The target is a response regulator transcription factor from Actinomycetes, and the sequence used here may be just one domain of it. The site is a mostly helical surface with adjoining loops, and the binder is a nanobody.

Target sequence: MVAPRITAKLIEVALPHLAPPDAGAREGALSALTERERDVFLQVARGLTNSEIAQTLHLSESTVKAHFGRILVKLDLPSRVQAVILAYELGIVSPGS

Starting nanobody: QVQLQESGGGLVQAGGSLRLSCAASGTLSNIFSMGWYRQAPGKEREFVATIFSRGNIAYADSVKGRFTISRDNAKNTVYLQMNSLKPEDTAVYYCAVFLFLLRLKSYWGQGTQVTVSS

Here is the predicted structure of the unmutated complex.
Amino acid sequence: MVAPRITAKLIEVALPHLAPPDAGAREGALSALTERERDVFLQVARGLTNSEIAQTLHLSESTVKAHFGRILVKLDLPSRVQAVILAYELGIVSPGS
Amino acid sequence: QVQLQESGGGLVQAGGSLRLSCAASGTLSNIFSMGWYRQAPGKEREFVATIFSRGNIAYADSVKGRFTISRDNAKNTVYLQMNSLKPEDTAVYYCAVFLFLLRLKSYWGQGTQVTVSS
């Protein structure tokens, strides 16, 4: 299993050669998420572990897991890797930042 | 390729209702979402409503409680029931389908005009 930061980095370097982010899809996806779920989604896309997200957002690790579980359900995503890919495709996280 | 056919737009008095339809055809694997967007003259296109592949739904705040999105999966058709219409709902309404496997691809309809008179 590749560490979350390495996985996010591989996706980040692959995506700069793709089409510009779809702003319409971004608005739809973000409207499905609560503010807290958006916060968690951003940190997951940056490659943080649940422990690191919990520390960053001042939440328990179990709360972070619950938020991320809801994100996957709401956006119909099968895995953490797909959530990171989607975040880059939506332009929520930009390559090189 | 995906082709989208919108219908159901028109002129309606404030307080009235309209139902928009969008039939999608072509290669429709890996649907991420199907939804509605609108653009008023001089404004940017804005999100209205979307339904995700497993039926989860999101609405823009400005339409919650008044608009209802639904889908007929057998026909790959998405509907927008618009109730309690207001003049500020006047716009061209676009259907969009987003497919997602490794990357996101978007397909857009030609748009249907909705005009709400006071």

All structures and binding effects described here are predicted by computer rather than measured in a lab. Numbering runs sequentially along each chain, not by an antibody scheme.

The target's site includes a helical stretch from Gly24 to Ala32, the region from Val73 to Leu77, a helix bearing Ile85, Leu86 and Glu89, and the loop residues Leu18 and Asp22. Every swap is in the nanobody, and each mutant is built from and compared with the best design so far, initially the starting one.

The first mutant changes phenylalanine 98 to isoleucine and arginine 103 to phenylalanine, both in CDR3. Phe98 rests against the target's Asp22 and Ala25, and Arg103 against its Glu89. The mutant ranks lower and has no reliable placement on the target. Losing a positive charge beside Glu89 may matter, but the two swaps cannot be separated.

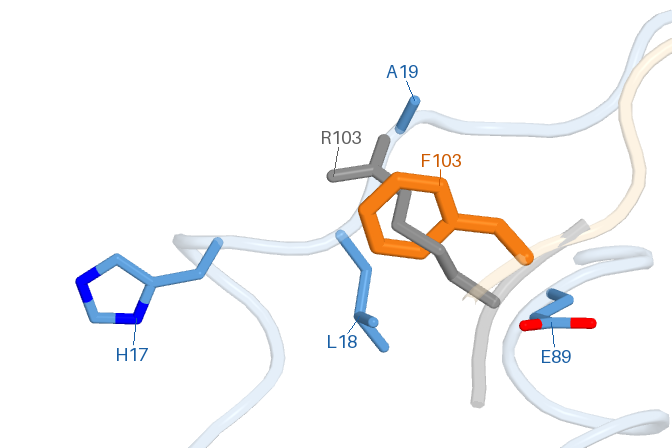
Arginine 103 to phenylalanine near the target's His17, Leu18, Ala19 and Glu89, with the old side chain gray, the new one orange and target residues blue. These views use one predicted model apiece and draw its polar contacts as dashes; the text follows the consensus of the predictions, so the two can differ.

Threonine 50 to aspartate, in CDR2, comes with arginine 103 to methionine. Thr50 only grazes the target's Gly28, while Arg103 lies against Glu89. This pair scores below the starting design, and its binding mode is uncertain. Both swaps make the binder more negative, which may suit this acidic site poorly.

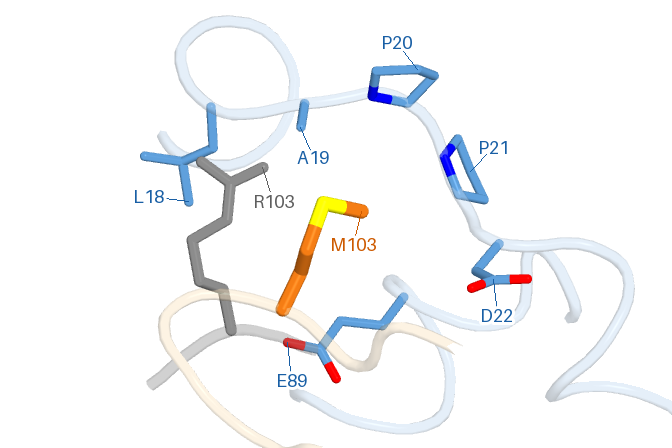
Arginine 103 to methionine, with the target's Leu18 through Asp22 and Glu89.

In CDR3, leucine 104 to glutamine is paired with serine 106 to threonine. Leu104 leans on the target's Glu89 and hydrogen bonds to it through its own backbone; Ser106 hydrogen bonds to the target's Asp22. The mutant is expected to be a weaker binder. No dependable complex emerges, so it is unclear whether the polar glutamine or the branched threonine is responsible.

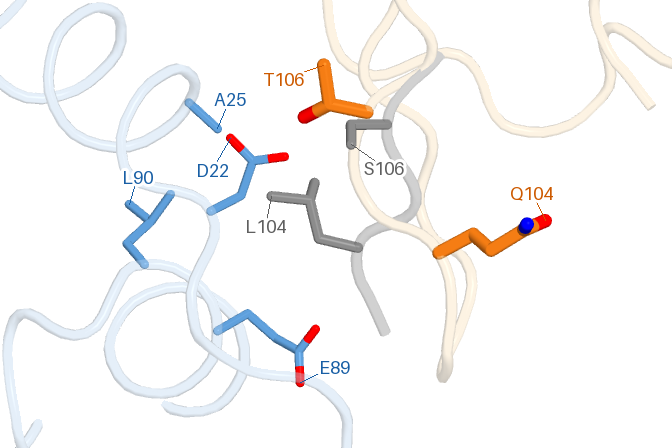
Leucine 104 to glutamine and serine 106 to threonine, laid onto the earlier pose, with the target's Asp22, Ala25, Glu89 and Leu90.

Arginine 54 to histidine replaces a CDR2 residue that lies along the target's Asp76 and forms a salt bridge with it. The modelled interaction gets weaker, and the nanobody's position becomes doubtful. Histidine is shorter and mostly neutral, so it probably cannot keep the salt bridge.

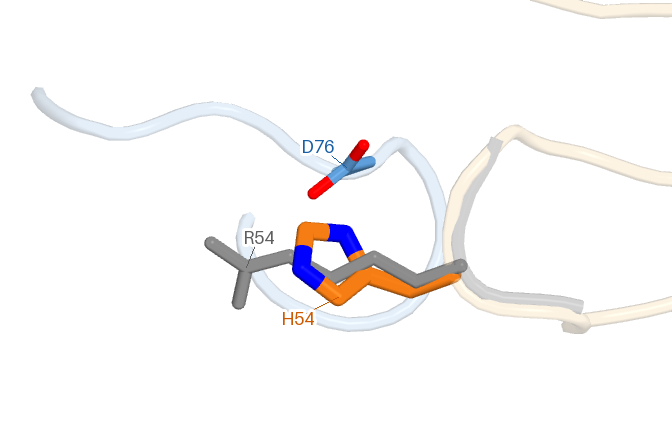
Arginine 54 to histidine beside the target's Asp76.

In CDR1, phenylalanine 32 to leucine alters a side chain nestled against the target's Leu75 and Leu86. It ranks worse, with no trustworthy pose. In this background, the smaller leucine may cover that hydrophobic patch less fully.

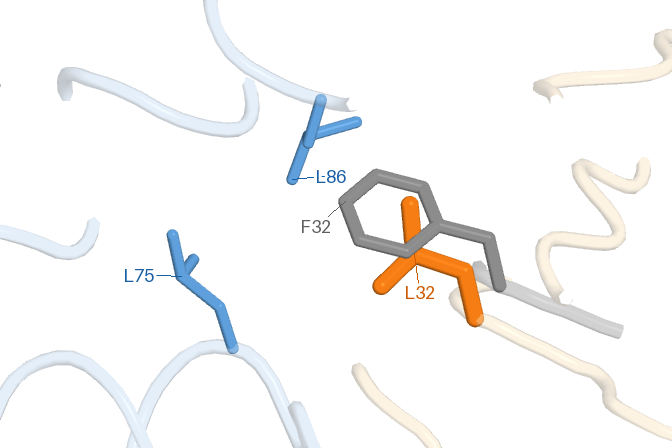
Phenylalanine 32 to leucine near the target's Leu75 and Leu86.

Leucine 104 to tyrosine and serine 106 to glycine change the residues that meet the target's Glu89 and Asp22, respectively. The mutant scores below the starting design and cannot be placed with confidence. Glycine has no hydroxyl to offer Asp22, though tyrosine's bulk could also be the cause.

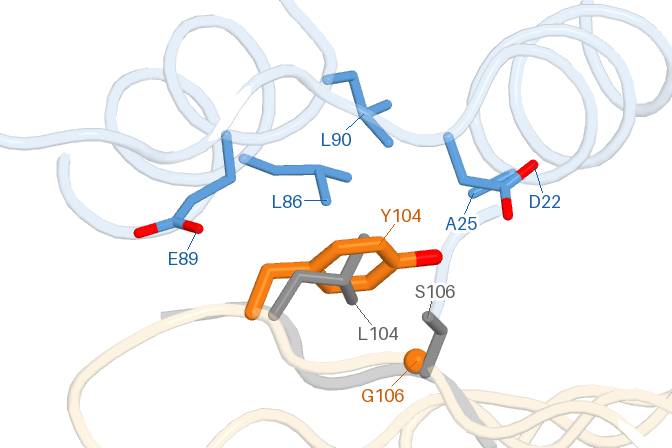
Leucine 104 to tyrosine and serine 106 to glycine, with the target's Asp22, Ala25, Leu86, Glu89 and Leu90.

Arginine 103 to tyrosine, made alone, puts an aromatic ring in place of the side chain touching the target's Glu89. It ranks far lower, and its docking is unresolved. A flexible, positive side chain seems to suit this acidic neighbour better than a neutral ring.

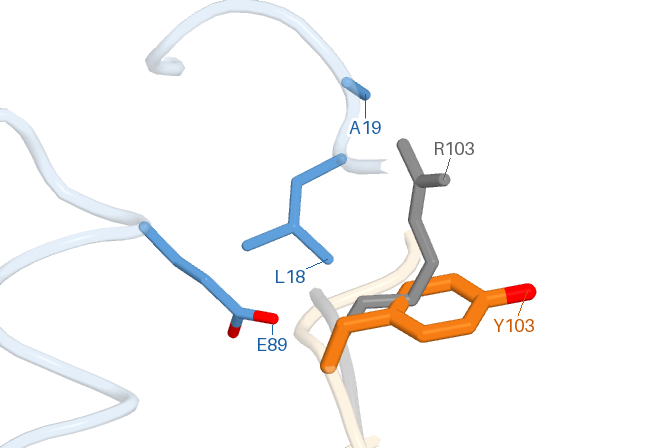
Arginine 103 to tyrosine near the target's Leu18, Ala19 and Glu89.

Phenylalanine 32 to valine is combined with leucine 102 to phenylalanine, in CDR3. Phe32 covers the target's Leu75 and Leu86, whereas Leu102 just brushes its Ile85. The modelled interaction gets much weaker, leaving no credible pose. Valine may be too short for the leucine patch, or the new ring may crowd the Ile85 helix.

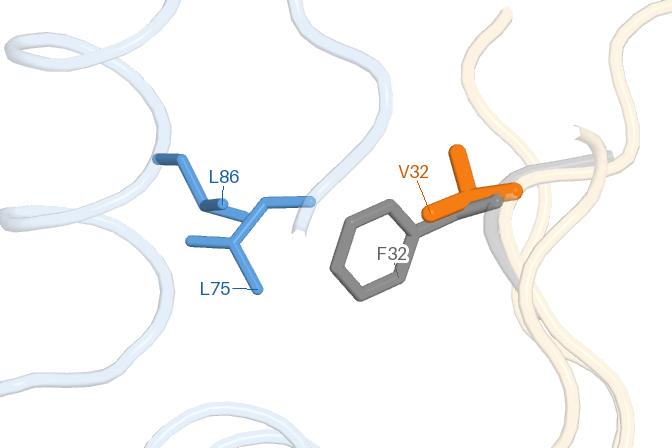
Phenylalanine 32 to valine, laid onto the earlier pose, with the target's Leu75 and Leu86.

Alanine 58 to leucine enlarges a CDR2 residue sitting against the target's Ser31 and Ala32. The result ranks worse and has no settled orientation. There is probably little room for leucine so close to the helix.

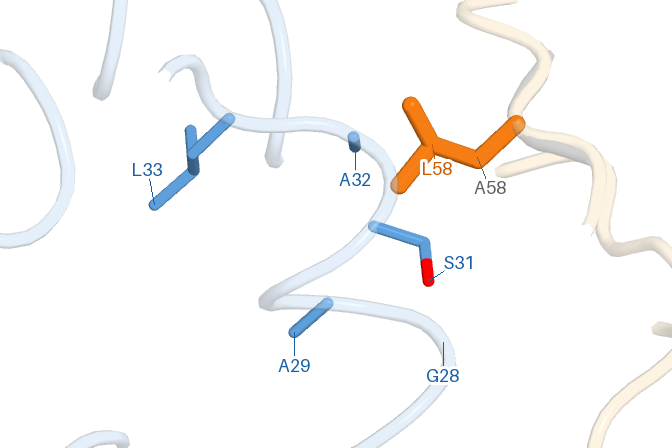
Alanine 58 to leucine, laid onto the earlier pose, with the target's Gly28, Ala29, Ser31, Ala32 and Leu33.

Phenylalanine 98 to glutamate accompanies serine 106 to tyrosine. Phe98 touches the target's Asp22 and Ala25, and Ser106 hydrogen bonds to that same aspartate. This mutant is expected to be a much weaker binder, and its contacts cannot be read reliably. Glutamate may repel Asp22, and tyrosine may not fit where serine does.

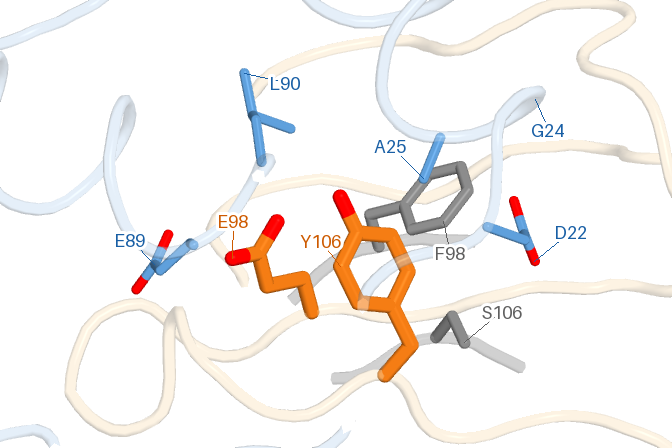
Phenylalanine 98 to glutamate and serine 106 to tyrosine, with the target's Asp22, Gly24, Ala25, Glu89 and Leu90.

Serine 53 to alanine removes a CDR2 hydroxyl that hydrogen bonds to the target's Asp76. The mutant scores above the starting design and becomes the best design so far. Ala53 makes only faint contact with Asp76. The contacts do not explain the gain, but the hydrogen bond appears dispensable.

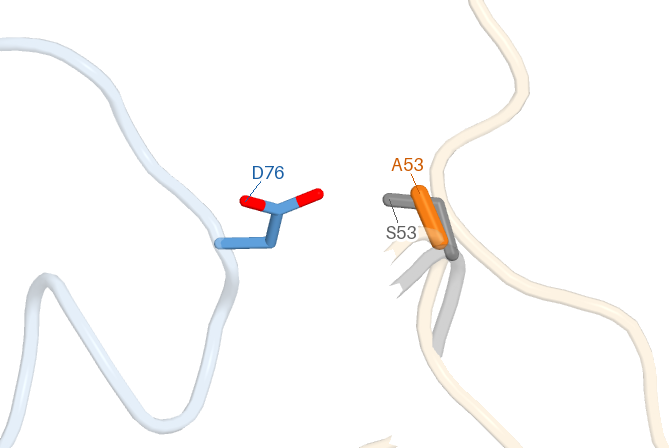
Serine 53 to alanine beside the target's Asp76.

Phenylalanine 100 to tryptophan enlarges the CDR3 ring that lies against the target's Leu77, Ile85 and Leu86. It ranks lower than the best design so far. Trp100 keeps Ile85 and Leu86 but loses Leu77, and the binder's Phe32 comes away from the target's Leu75. The larger ring probably sits less deeply in this hydrophobic patch.

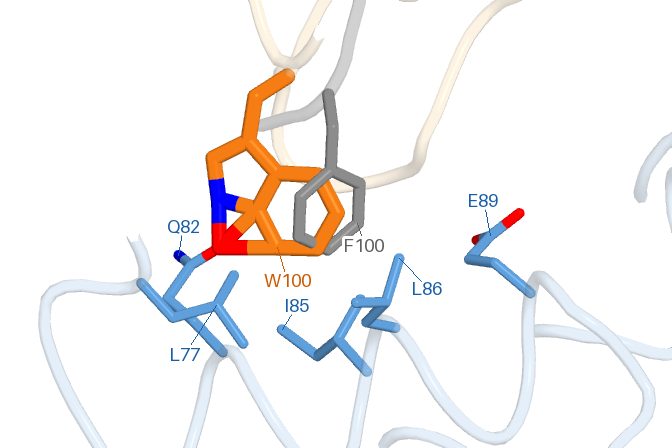
Phenylalanine 100 to tryptophan among the target's Leu77, Gln82, Ile85, Leu86 and Glu89.

Phenylalanine 32 to leucine returns, now with alanine 58 to serine. Phe32 contacts the target's Leu75 and Leu86, and Ala58 its Ser31 and Ala32. The modelled interaction gets stronger, and both swaps are carried forward alongside Ala53.

Ser58 keeps alanine's contacts and hydrogen bonds to both the backbone and side chain of Ser31, while Leu32 only skims the two leucines. The binder's Phe98 shifts from the target's Asp22 toward Gly24, and its Asn56 no longer rests on the target's Lys74. Since Leu32 alone ranks worse in the starting design, serine is the likelier source of the gain, though no mutant isolates it.

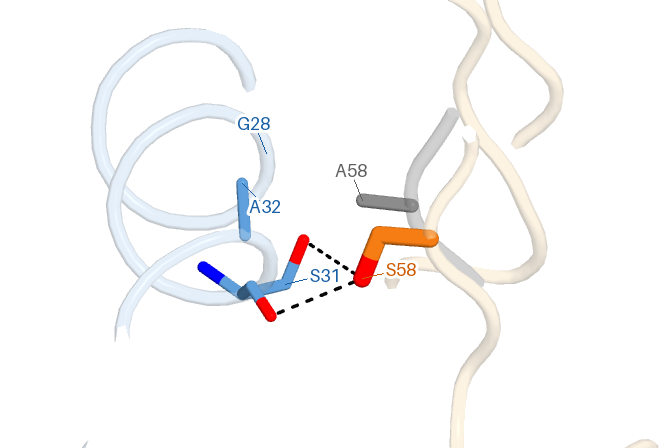
Alanine 58 to serine near the target's Gly28, Ser31 and Ala32.

Serine 58 to glutamine and serine 106 to lysine lengthen the residues that hydrogen bond to the target's Ser31 and Asp22, respectively. The mutant scores far below the best design so far, without a convincing pose. Lysine complements aspartate in charge, but either long side chain may overshoot a close partner.

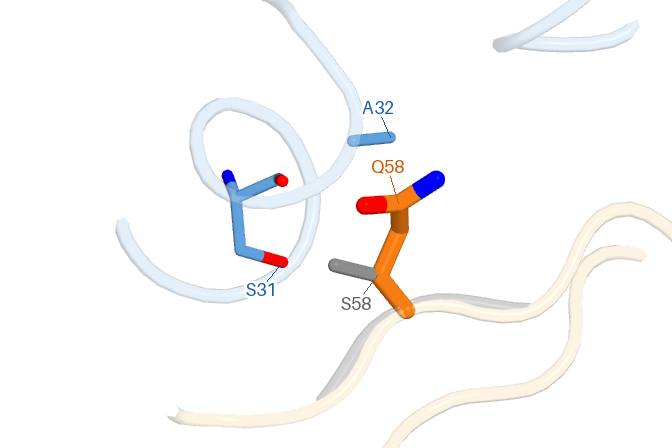
Serine 58 to glutamine, laid onto the earlier pose, with the target's Ser31 and Ala32.

Serine 58 to phenylalanine, on its own, replaces the residue bonded to the target's Ser31 and touching its Ala32. It ranks far worse, and the complex is poorly defined. As with leucine here, bulk is the likely problem, and the ring also lacks serine's hydroxyl.

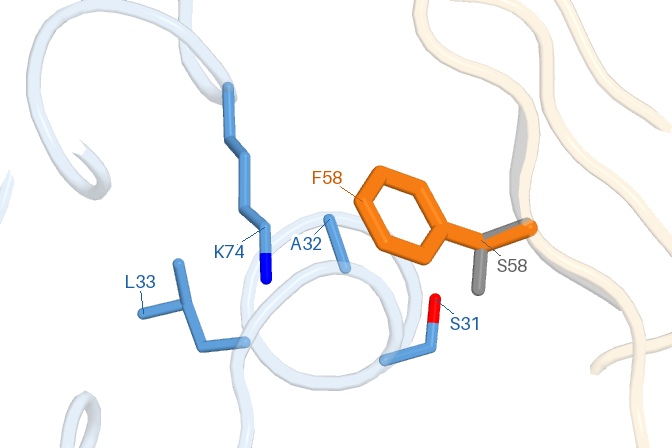
Serine 58 to phenylalanine, laid onto the earlier pose, with the target's Ser31, Ala32, Leu33 and Lys74.

Serine 58 to aspartate is joined by phenylalanine 100 to tryptophan. Ser58 bonds to the target's Ser31, and Phe100 meets its Leu77, Ile85 and Leu86. A much weaker binder is expected, with no secure placement. Tryptophan is already unfavorable alone, and a charge pressed against the helix may add to the cost.

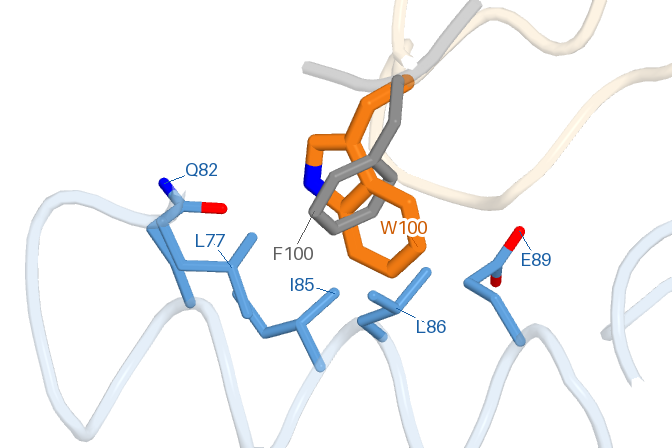
Phenylalanine 100 to tryptophan, laid onto the earlier pose, with the target's Leu77, Gln82, Ile85, Leu86 and Glu89.

Arginine 103 to phenylalanine is now made alone. In the best design so far, Arg103 rests on the target's Leu18 and forms a salt bridge with its Glu89. The mutant ranks lower.

Phe103 touches Glu89 but cannot pair with its charge. The binder's Tyr37 and Ser106 lose their hydrogen bonds to the target's Gly24 and Asp22, and Phe98 leaves Gly24. New contacts from Leu32 to the target's Leu75, and from Tyr37 to its Ala25 and Gly28, apparently do not compensate. Arginine may help hold the wider interface in register.

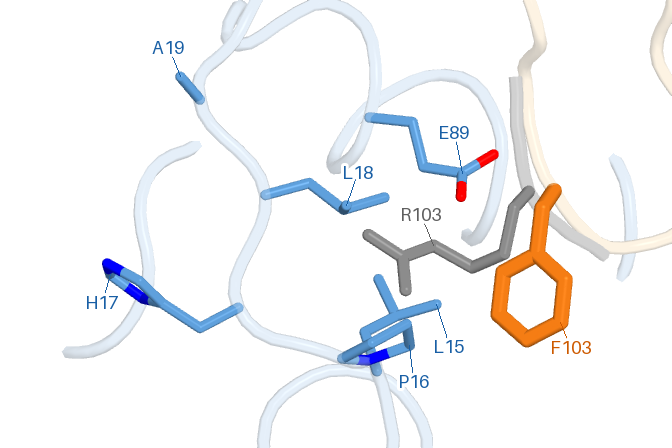
Arginine 103 to phenylalanine, with the target's Leu15 through Ala19 and Glu89.

Asparagine 56 to aspartate, in CDR2, is paired with phenylalanine 98 to tyrosine. Asn56 hydrogen bonds to the backbone of the target's Val73 and Lys74, and Phe98 lies over its Gly24 and Ala25. The modelled interaction gets far weaker, and the pose is unreliable. Aspartate cannot donate hydrogen bonds to backbone carbonyls, and tyrosine's hydroxyl may lack room; either could be responsible.

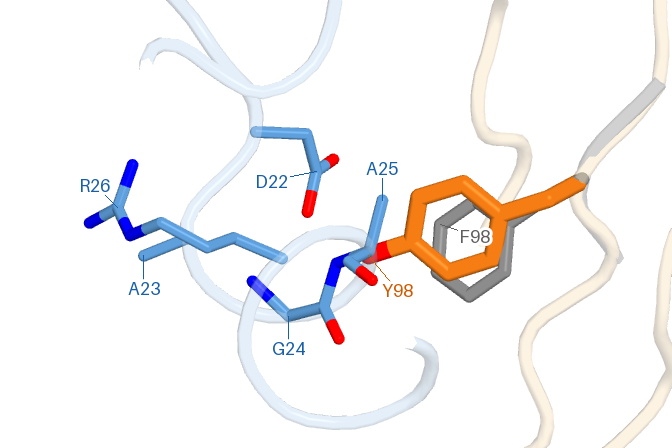
Phenylalanine 98 to tyrosine, laid onto the earlier pose, with the target's Asp22 through Arg26.

Serine 33 to leucine, in CDR1, comes with leucine 102 to glycine. Ser33 has no consistent target contact, and Leu102 lightly brushes the target's Gln82, Ile85 and Glu89. The mutant ranks higher, and both swaps are kept.

Leu33 settles against the target's Gly28 and Ala29, while Gly102 remains at the fringe of Gln82 and Ile85. The binder's Thr50 gains a hydrogen bond to the target's Ser31 as Ser58 loses its bond to that side chain. Arg54 reaches the target's Val73, Phe98 regains Asp22, and the binder's Phe47 leaves Gly28. Leucine plausibly fills space over small helix residues, and glycine may relax CDR3, but neither is tested alone.

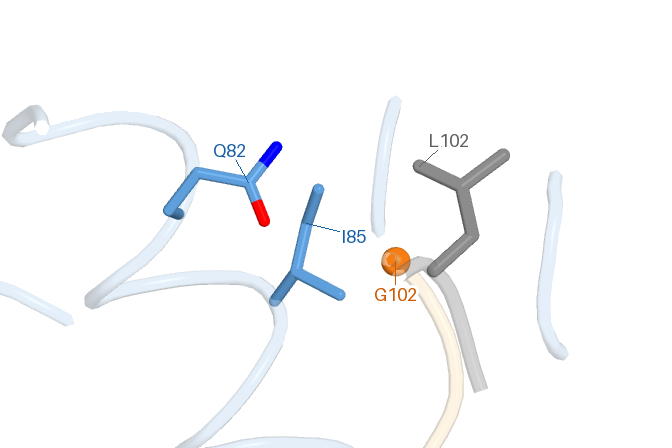
Leucine 102 to glycine near the target's Gln82 and Ile85.

This mutant is the best design overall, carrying Leu32, Leu33, Ala53, Ser58 and Gly102. It ranks far better than the starting design, and its interface is predicted with confidence.

Final nanobody: QVQLQESGGGLVQAGGSLRLSCAASGTLSNILLMGWYRQAPGKEREFVATIFARGNISYADSVKGRFTISRDNAKNTVYLQMNSLKPEDTAVYYCAVFLFLGRLKSYWGQGTQVTVSS

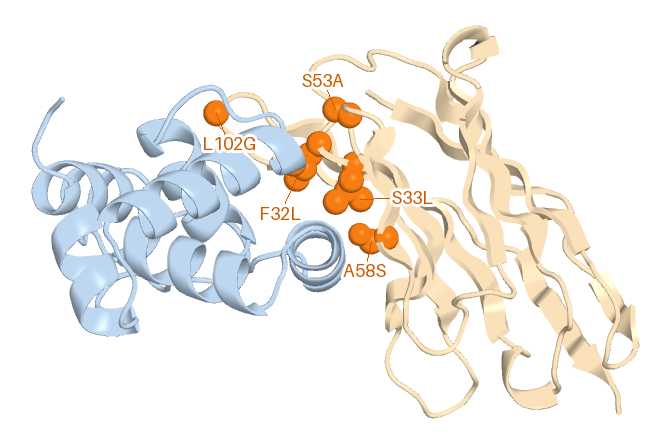
The whole final complex, with the target pale blue, the binder pale orange and side chains that differ from the start as orange spheres.

The predictions favor hydrophobic side chains of the right size. The target's Leu77, Ile85 and Leu86 prefer phenylalanine to tryptophan at binder position 100. Its small helix residues from Gly24 to Ala32 are covered by the binder's Phe98, Leu33 and Phe52, with framework Tyr37 bonding to the Gly24 backbone. Leucine at 32 meets the target's Leu75 and Leu86, but is favored only in combination with other swaps. Position 58, tight against the target's Ser31, suits a small residue such as serine.

Around the target's acidic residues, the predictions favor Arg54 for the salt bridge to Asp76, Ser106 for a hydrogen bond to Asp22, and Leu104 against Glu89. Arginine also beats every alternative tried at 103, although in the final model it rests on Leu18 without the Glu89 salt bridge. Alanine suffices at 53, and glycine is tolerated at 102. The changes to avoid are replacing either arginine and adding bulk at 58 or 100. Added negative charge also looks unfavorable, though it appears only in paired swaps.